# Reshaping a minibinder against an iron-only hydrogenase system regulator

The surface this binder covers is mostly β-sheet: an exposed edge strand, the largely hydrophobic face beside it, and a few polar residues around the rim. It belongs to the iron-only hydrogenase system regulator of *Anaerotruncus colihominis*, and the sequence used may be just one domain of that protein.

Target sequence: MDTRIALIGIIVEEPSAADRINAVLHEYAPYIVGRMGIPYRQKEVCIISVVIDAPGDLISALSGKLGMLGGVSIKTVYSKVPAGKDPGACAG

Starting minibinder, 91 residues: SLARLLLQKRVIRGFLRAFEALLISIVKNIKDPGYRIPAWVEVRPRVVSERQMRRLGRRIKRRLKKLAKVKPKVEVGKDSVKLELEVEIKR

Computed backbone of the complex, before any changes:
Amino acid sequence: MDTRIALIGIIVEEPSAADRINAVLHEYAPYIVGRMGIPYRQKEVCIISVVIDAPGDLISALSGKLGMLGGVSIKTVYSKVPAGKDPGACAG
Amino acid sequence: SLARLLLQKRVIRGFLRAFEALLISIVKNIKDPGYRIPAWVEVRPRVVSERQMRRLGRRIKRRLKKLAKVKPKVEVGKDSVKLELEVEIKR
């Protein structure tokens, strides 16, 4: 079964959306490699980032579900190379 | 496969570096000295032993401790390592 790595950036603009985001992410927990949350008080948002390793259809489904939630903005970036590539931009 | 495990390790390391960099960037933009930023990160490595999980938890804590005035809280579970920290804005 072929899987892809994707990075999902989530900007939470309404505090009430946090519980809905977490419920959606819980459905995909076995595929989530990592997740993080940082509040950014000056703009009254929360930043959530998720790395997922799953079949492409599952990643698209997750992105779609998150995109339908009110009070959030999301962007999904897919890996072009499934293995062996060092994401040097993150390493600094 | 072994190649997939090595890729996962590199992805997790990069994700943790991105967390650190983002946190530092946000701290630079806050103008309220003494404010504490509650942040968290969770990683879920696949197919690792409990001993390897504990080692990962210690490594993450050691790395991110430098950002926090207060010791980070690390929870090592069966399938995940979660770290919570508060970064305090200094003068």

The binder lays its first helix across the target's sheet and pairs its first strand with the edge running from the target's Val33 to Gly37. All structures and binding effects described here come from computation, not from experiment. Each round makes one or more replacements in the incumbent, the best design so far, and compares the result with it.

## Round 1: R4A + R17E + F19H

Predicted affinity decreases sharply, and the variant cannot be placed reliably on the target. In the incumbent, the binder's helix uses Arg4 for a salt bridge to the target's Asp53 and Phe19 to cover the target's Met36 and Ile38, while its Arg17 only grazes the target. Polar histidine plausibly suits that greasy patch poorly, though the three effects cannot be separated.

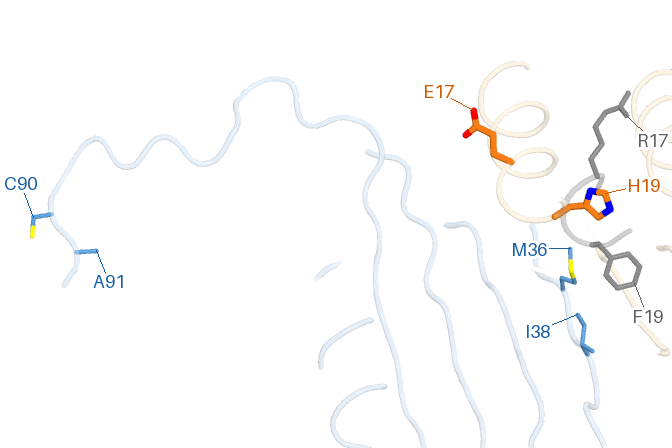
F19H and R17E near the target's Met36, Ile38, Cys90 and Ala91, with old side chains in gray, new ones in orange and target residues in blue. Dashes in these pictures mark polar contacts in a single prediction; a bond that most other predictions lack is treated as absent in the text.

## Round 2: L23Y + I30F + V43I

This variant underperforms in silico. The binder's Tyr23 meets the target's Ile38 as leucine did, and its Ile43 stays marginal. In the binder's loop, Phe30 gains contact with the target's Tyr40 and Gln42, while the binder's Tyr35 shifts from the target's Arg41 to Gln42. Touching more of the target does not guarantee a better prediction.

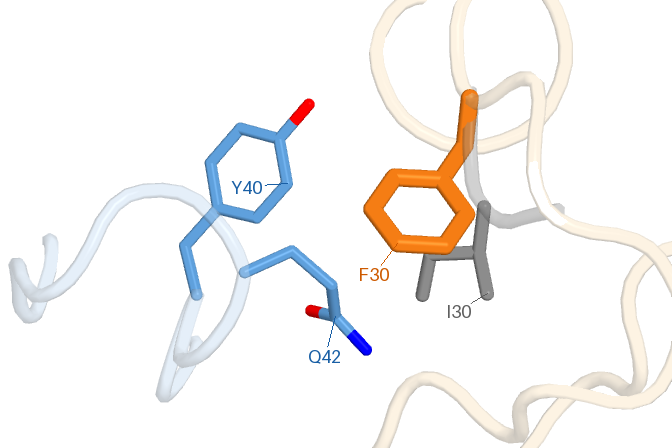
I30F beside the target's Tyr40 and Gln42.

## Round 3: F15Q + F19V + W40N

These replacements are predicted to impair binding severely, leaving no dependable model of the complex. The binder's Phe15 had covered the target's Gly34, Arg35, Met36, Ser49 and Val51, with its Phe19 and Trp40 extending that cover to the target's Gly37 and Ile38. Removing all three aromatic side chains probably strips out much of the hydrophobic core.

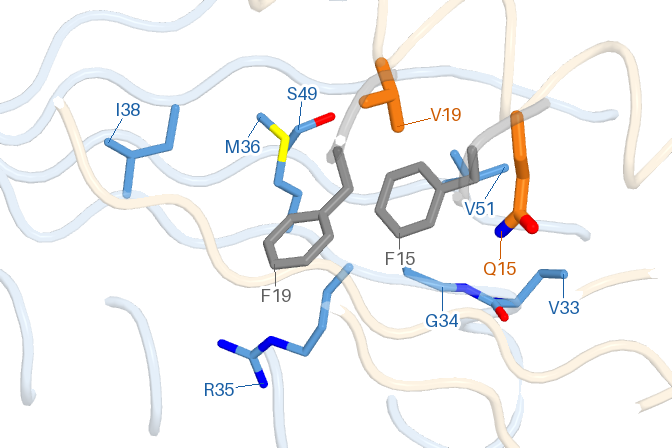
F15Q and F19V over the target's Val33 to Met36, Ile38, Ser49 and Val51.

## Round 4: F15E + N29L

The result is a far poorer predicted binder. The binder's Glu15 hydrogen-bonds to the target's Ser49 and still touches Met36 and Val51, but gives up Gly34 and Arg35. The binder's Leu29, like the asparagine before it, only skims the target. One hydrogen bond seems unlikely to repay the cost of putting a charge where a ring lay.

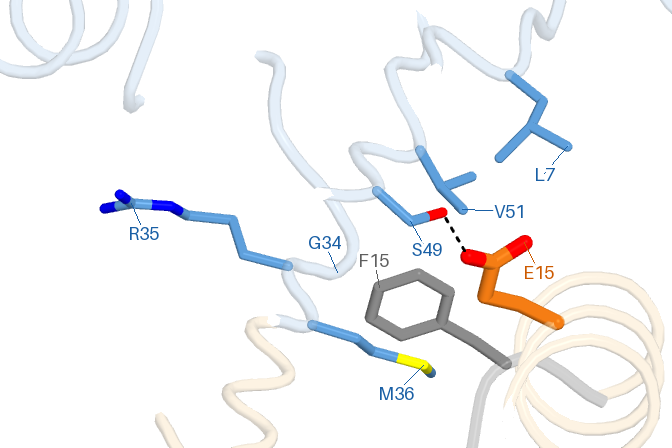
F15E among the target's Leu7, Gly34, Arg35, Met36, Ser49 and Val51.

## Round 5: V11H + F15Y

Predicted affinity drops steeply, and no trustworthy bound arrangement emerges. The binder's Val11 had rested lightly near the target's Ile5, Val33 and Val51, one helical turn from the binder's Phe15. Histidine adds bulk and polarity there, and tyrosine adds a hydroxyl at the ring's tip. Either might be hard to bury.

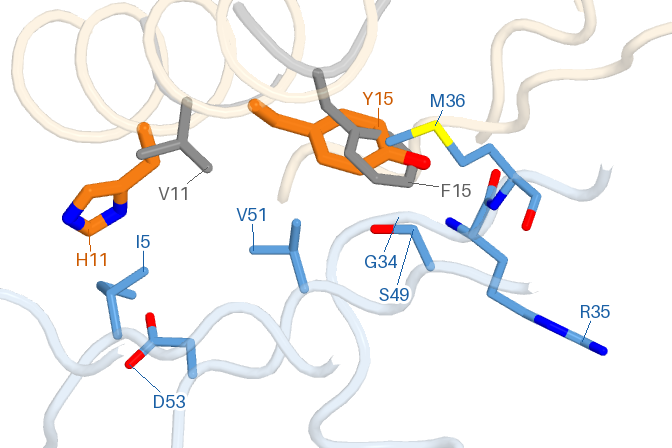
F15Y and V11H near the target's Ile5, Gly34 to Met36, Ser49, Val51 and Asp53.

## Round 6: L23F

On its own, L23F is expected to reduce affinity. The binder's Phe23 still lies against the target's Ile38, but its Tyr35 loses the target's Arg41, even as its Val11 gains the target's Ile5. Tyrosine at position 23 accompanied the same shifts in round 2, suggesting that a ring here disturbs how the binder sits.

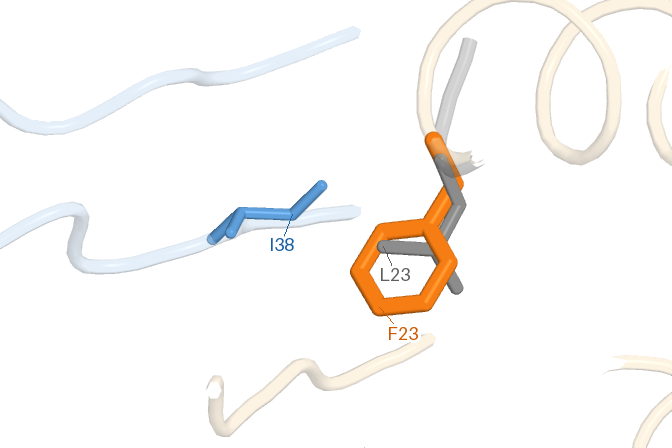
L23F at the target's Ile38, with the old binder superimposed on the new pose.

## Round 7: I12E + E42R

The pair underperforms the incumbent in silico. On the binder's helix, Glu12 puts a charge against the target's hydrophobic Val33. On its strand, Arg42 keeps the backbone hydrogen bond to the target's Arg35 but trades a salt bridge for neighbouring positive charges. This round cannot tell which change is responsible.

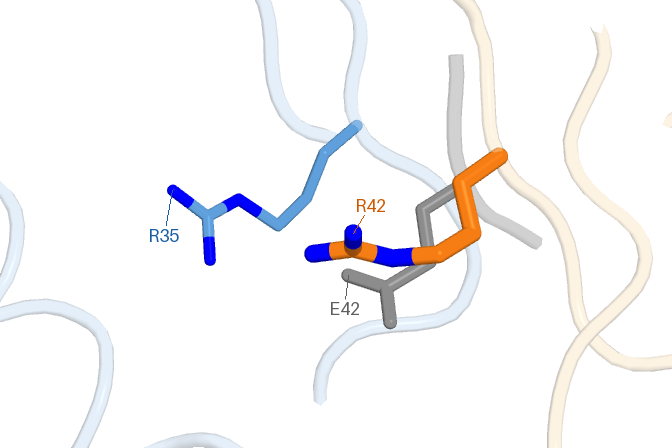
E42R beside the target's Arg35.

## Round 8: R4Y + L23Q

Predicted binding is greatly impaired, and the complex has no convincing structure. Tyrosine cannot reproduce the salt bridge from the binder's Arg4 to the target's Asp53. Glutamine brings a polar amide to where the binder's Leu23 met the target's Ile38.

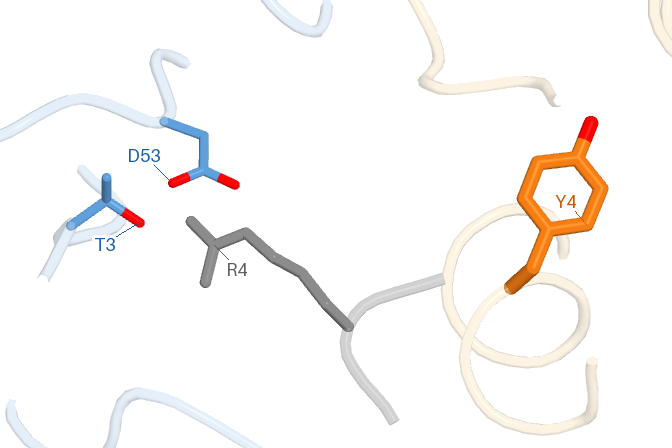
R4Y near the target's Thr3 and Asp53, with the variant superimposed on the earlier design's pose.

## Round 9: R4Y

Alone, this replacement leaves predicted affinity essentially unchanged. The binder's Tyr4 merely brushes the target's Asp53, so both the salt bridge and a hydrogen bond to the target's Thr3 appear dispensable. That points to L23Q as the likely cause of the loss in round 8. The starting design remains the incumbent.

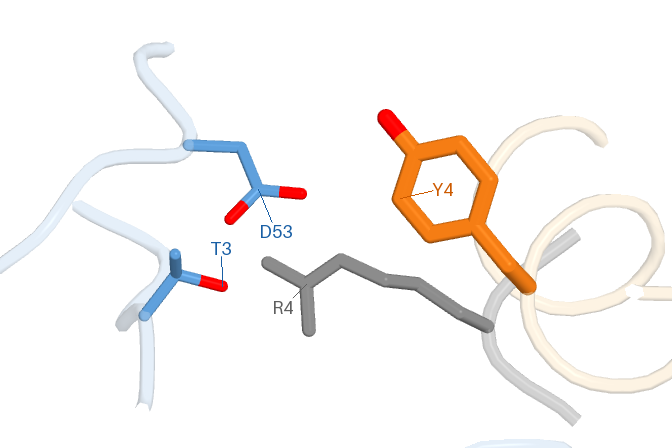
R4Y beside the target's Thr3 and Asp53.

## Round 10: L7D

L7D performs about as well as the incumbent in silico and is not kept. The binder's Leu7 had touched Ala83 in the target's C-terminal stretch, whereas aspartate finds no lasting partner. This peripheral hydrophobic contact appears to contribute little.

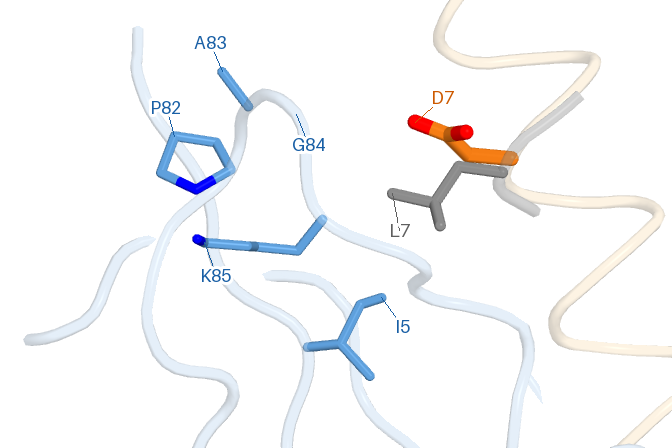
L7D near the target's Ile5 and Pro82 to Lys85.

## Round 11: E42K

Predicted affinity increases, and this variant becomes the incumbent. The binder's Lys42 retains the backbone hydrogen bond and side-chain packing with the target's Arg35, but replaces the salt bridge with like charges, so local contacts do not explain the gain. Elsewhere, the binder's Gln8 picks up the target's Val33 and Asp53, and its Arg4 bonds to the backbone of the target's Thr3. Since a positive charge is tolerated here, I12E becomes the stronger suspect in round 7.

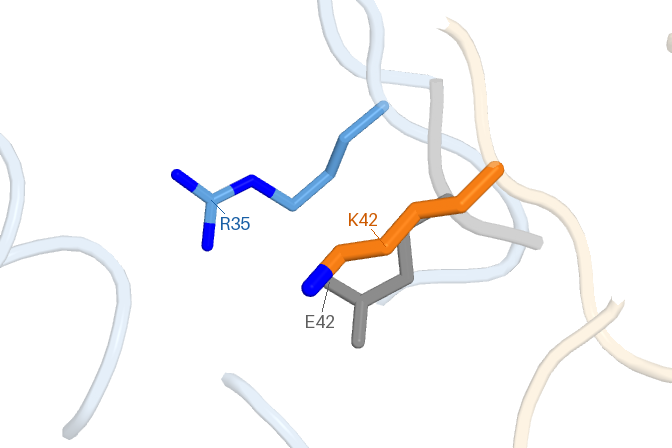
E42K beside the target's Arg35.

## Round 12: L7F + I12E + I30E

This combination is expected to reduce affinity greatly. The binder's Phe7 adds contact with the target's Pro87, and its Glu30 forms a salt bridge with the target's Arg41. However, its Glu12 keeps only the target's Val33, where isoleucine also reached Val51. A charge on that nonpolar patch is again a plausible cause, though it is not isolated.

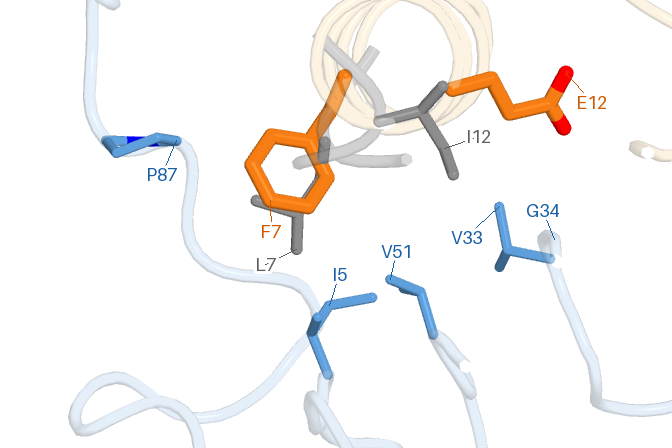
L7F and I12E near the target's Ile5, Val33, Gly34, Val51 and Pro87.

## Round 13: F15W + N29D

The variant outperforms the incumbent in silico and takes its place. The binder's Trp15 keeps phenylalanine's contacts, reaches the target's Val50 and hydrogen-bonds to its Ser49. The indole ring offers a broad nonpolar face along with a hydrogen-bond donor, which may suit this mixed site. The binder's Asp29 also settles against the target's Tyr40, so either replacement could contribute.

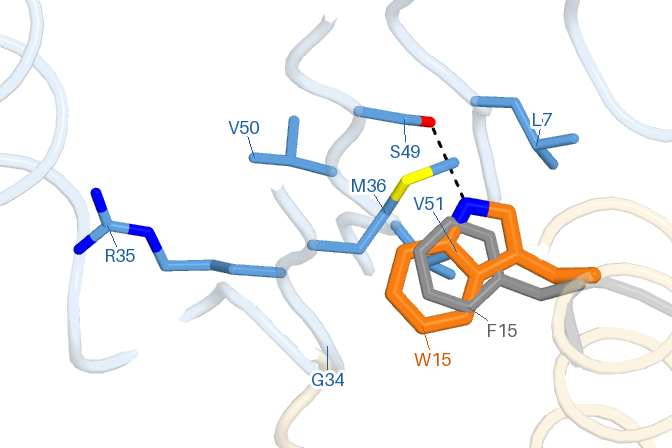
F15W among the target's Leu7, Gly34 to Met36 and Ser49 to Val51.

## Round 14: L7R + I30T + K42E

Together these are predicted to improve binding, and all three are carried forward. The binder's Arg7 loosens leucine's contact with the target's Ile5, and its Thr30 just reaches the target's Gln42. Its restored Glu42 keeps the backbone bond to the target's Arg35 and removes the like-charge pairing, without recovering the salt bridge. The binder's Arg4 and Gln8 also engage the target's Asp53 more fully. With gains following both E42K and its reversal, no simple charge rule fits position 42.

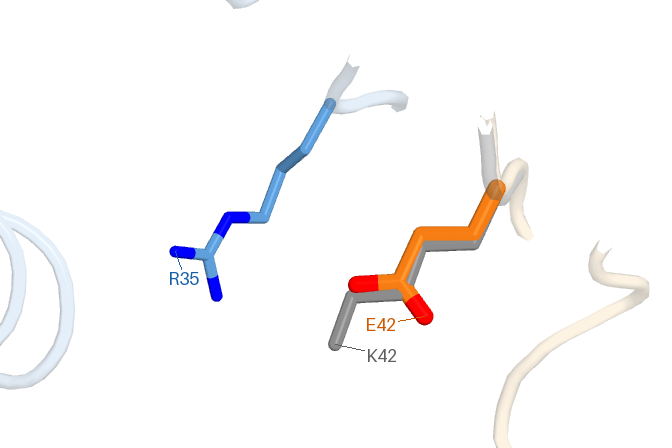
K42E beside the target's Arg35.

## Round 15: Q8W + I37Y

Predicted affinity decreases. The binder's Trp8 keeps glutamine's partners and spreads onto the target's Ile5, Val51 and Ile52, while its Tyr37 meets the target's Pro39 as isoleucine did. Yet the binder's Arg4 loosens its hold on the target's Asp53, and its Pro38 leaves the target's Pro39. The larger rings may be crowding their neighbours.

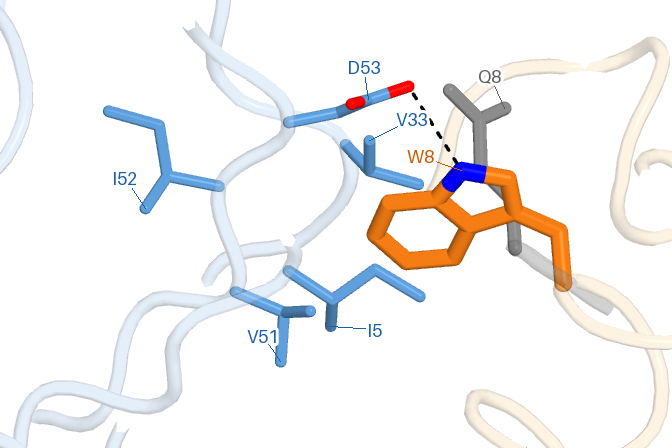
Q8W among the target's Ile5, Val33, Val51, Ile52 and Asp53.

## Round 16: I26S + V41E

This is a much poorer predicted binder. The binder's Ser26 hydrogen-bonds to the backbone of the target's Pro39 and still touches Tyr40, but loses isoleucine's contact with Ile38. On the binder's strand, Glu41 sets a charge against the target's Met36. Both changes put polar groups on hydrophobic surface, which probably outweighs the new bonding.

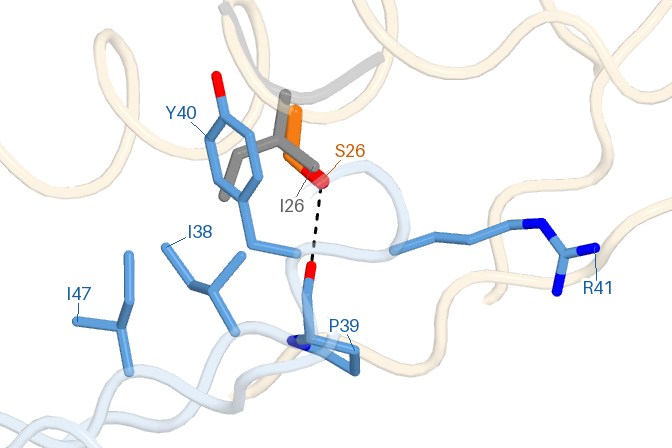
I26S near the target's Ile38 to Arg41 and Ile47.

## Round 17: R4S + I12T + I26E

The three replacements are expected to reduce affinity. The binder's Ser4 still hydrogen-bonds to the target's Asp53, but its Thr12 scarcely reaches the target's Val33 and Val51. Its Glu26 bonds to the backbone of the target's Arg41 and abandons Ile38, while its Asp29 loses the target's Tyr40. Given round 9, positions 12 and 26 are the likelier causes.

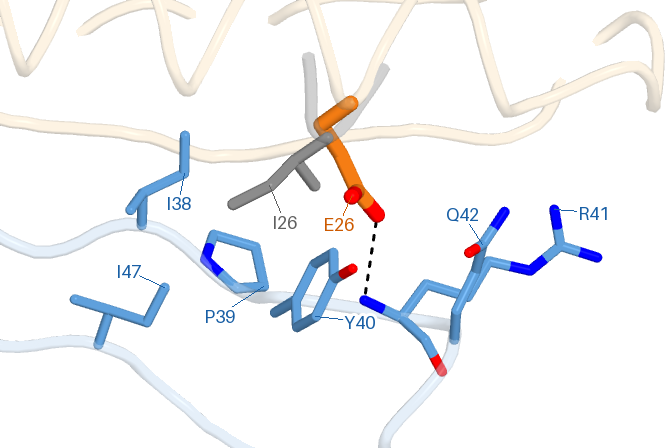
I26E near the target's Ile38 to Gln42 and Ile47.

## Round 18: R4M + L22M + R44K

Predicted affinity holds about level, and the incumbent stays. The binder's Met4 gives up the salt bridge to the target's Asp53, and its Met22 exchanges the target's Ile38 and Ile47 for Met36, another nonpolar partner. In the binder's loop, Lys44 loses arginine's hydrogen bonds to the backbone of the target's Pro30 and Ile32, but preserves packing and backbone pairing with Val33.

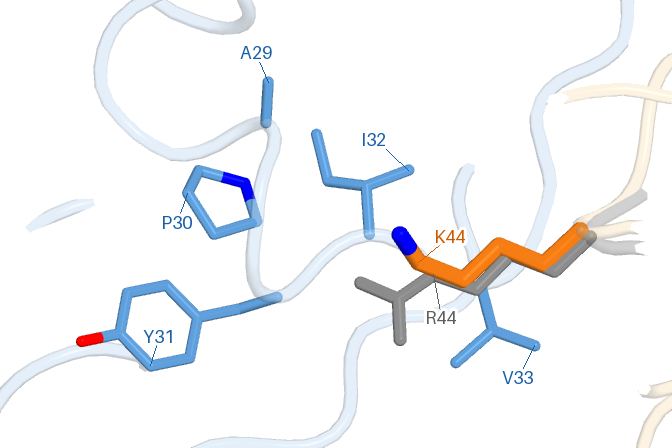
R44K near the target's Ala29 to Val33.

## Round 19: I26V + R44D

This pair is neither a better nor a poorer predicted binder to any clear degree, and is not adopted. Unlike serine or glutamate, the binder's Val26 holds both the target's Ile38 and Tyr40. Its Asp44 keeps the backbone bond to the target's Val33 despite the reversed charge, suggesting that the main chain matters most here.

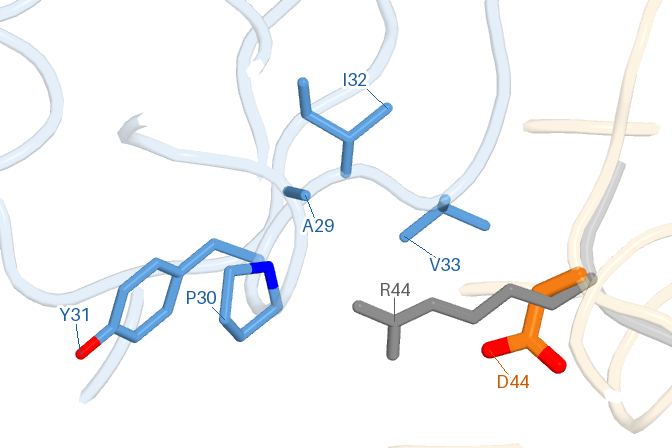
R44D near the target's Ala29 to Val33.

## What this target wants

The best design is the incumbent from round 14. It carries L7R + F15W + N29D + I30T, with position 42 back at its original glutamate. It far outperforms the starting design in silico, and its interface is modelled with confidence.

Final sequence: SLARLLRQKRVIRGWLRAFEALLISIVKDTKDPGYRIPAWVEVRPRVVSERQMRRLGRRIKRRLKKLAKVKPKVEVGKDSVKLELEVEIKR

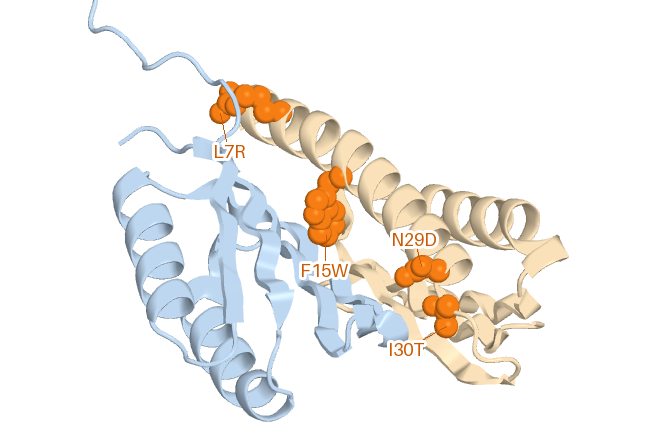
The final complex, with the target in pale blue, the binder in pale orange and side chains that differ from the start as orange spheres.

The predictions favor a hydrophobic helix face centred on a large aromatic residue at binder position 15, over the target's Gly34 to Met36, Ser49 and Val51. Tryptophan features in the best design, whereas glutamine, glutamate and tyrosine appear only in much poorer variants, always alongside other replacements. Around it, the predictions favor isoleucine at binder position 12 for the target's Val33 and Val51, and phenylalanine at 19 for its Met36 and Ile38. The target's Ile38 is also best served by leucine at binder position 23 and isoleucine or valine at 26.

Along the target's edge strand, the favored designs keep backbone pairing through binder positions 40, 42 and 44, with Trp40 and Val41 providing nonpolar cover. Side chains at binder positions 4, 7, 42 and 44 are much freer, and the salt bridges to the target's Asp53 and Arg35 appear optional.

The predictions argue against an aromatic ring at binder position 23, and against charged or small polar residues on the hydrophobic face, even when they gain a hydrogen bond.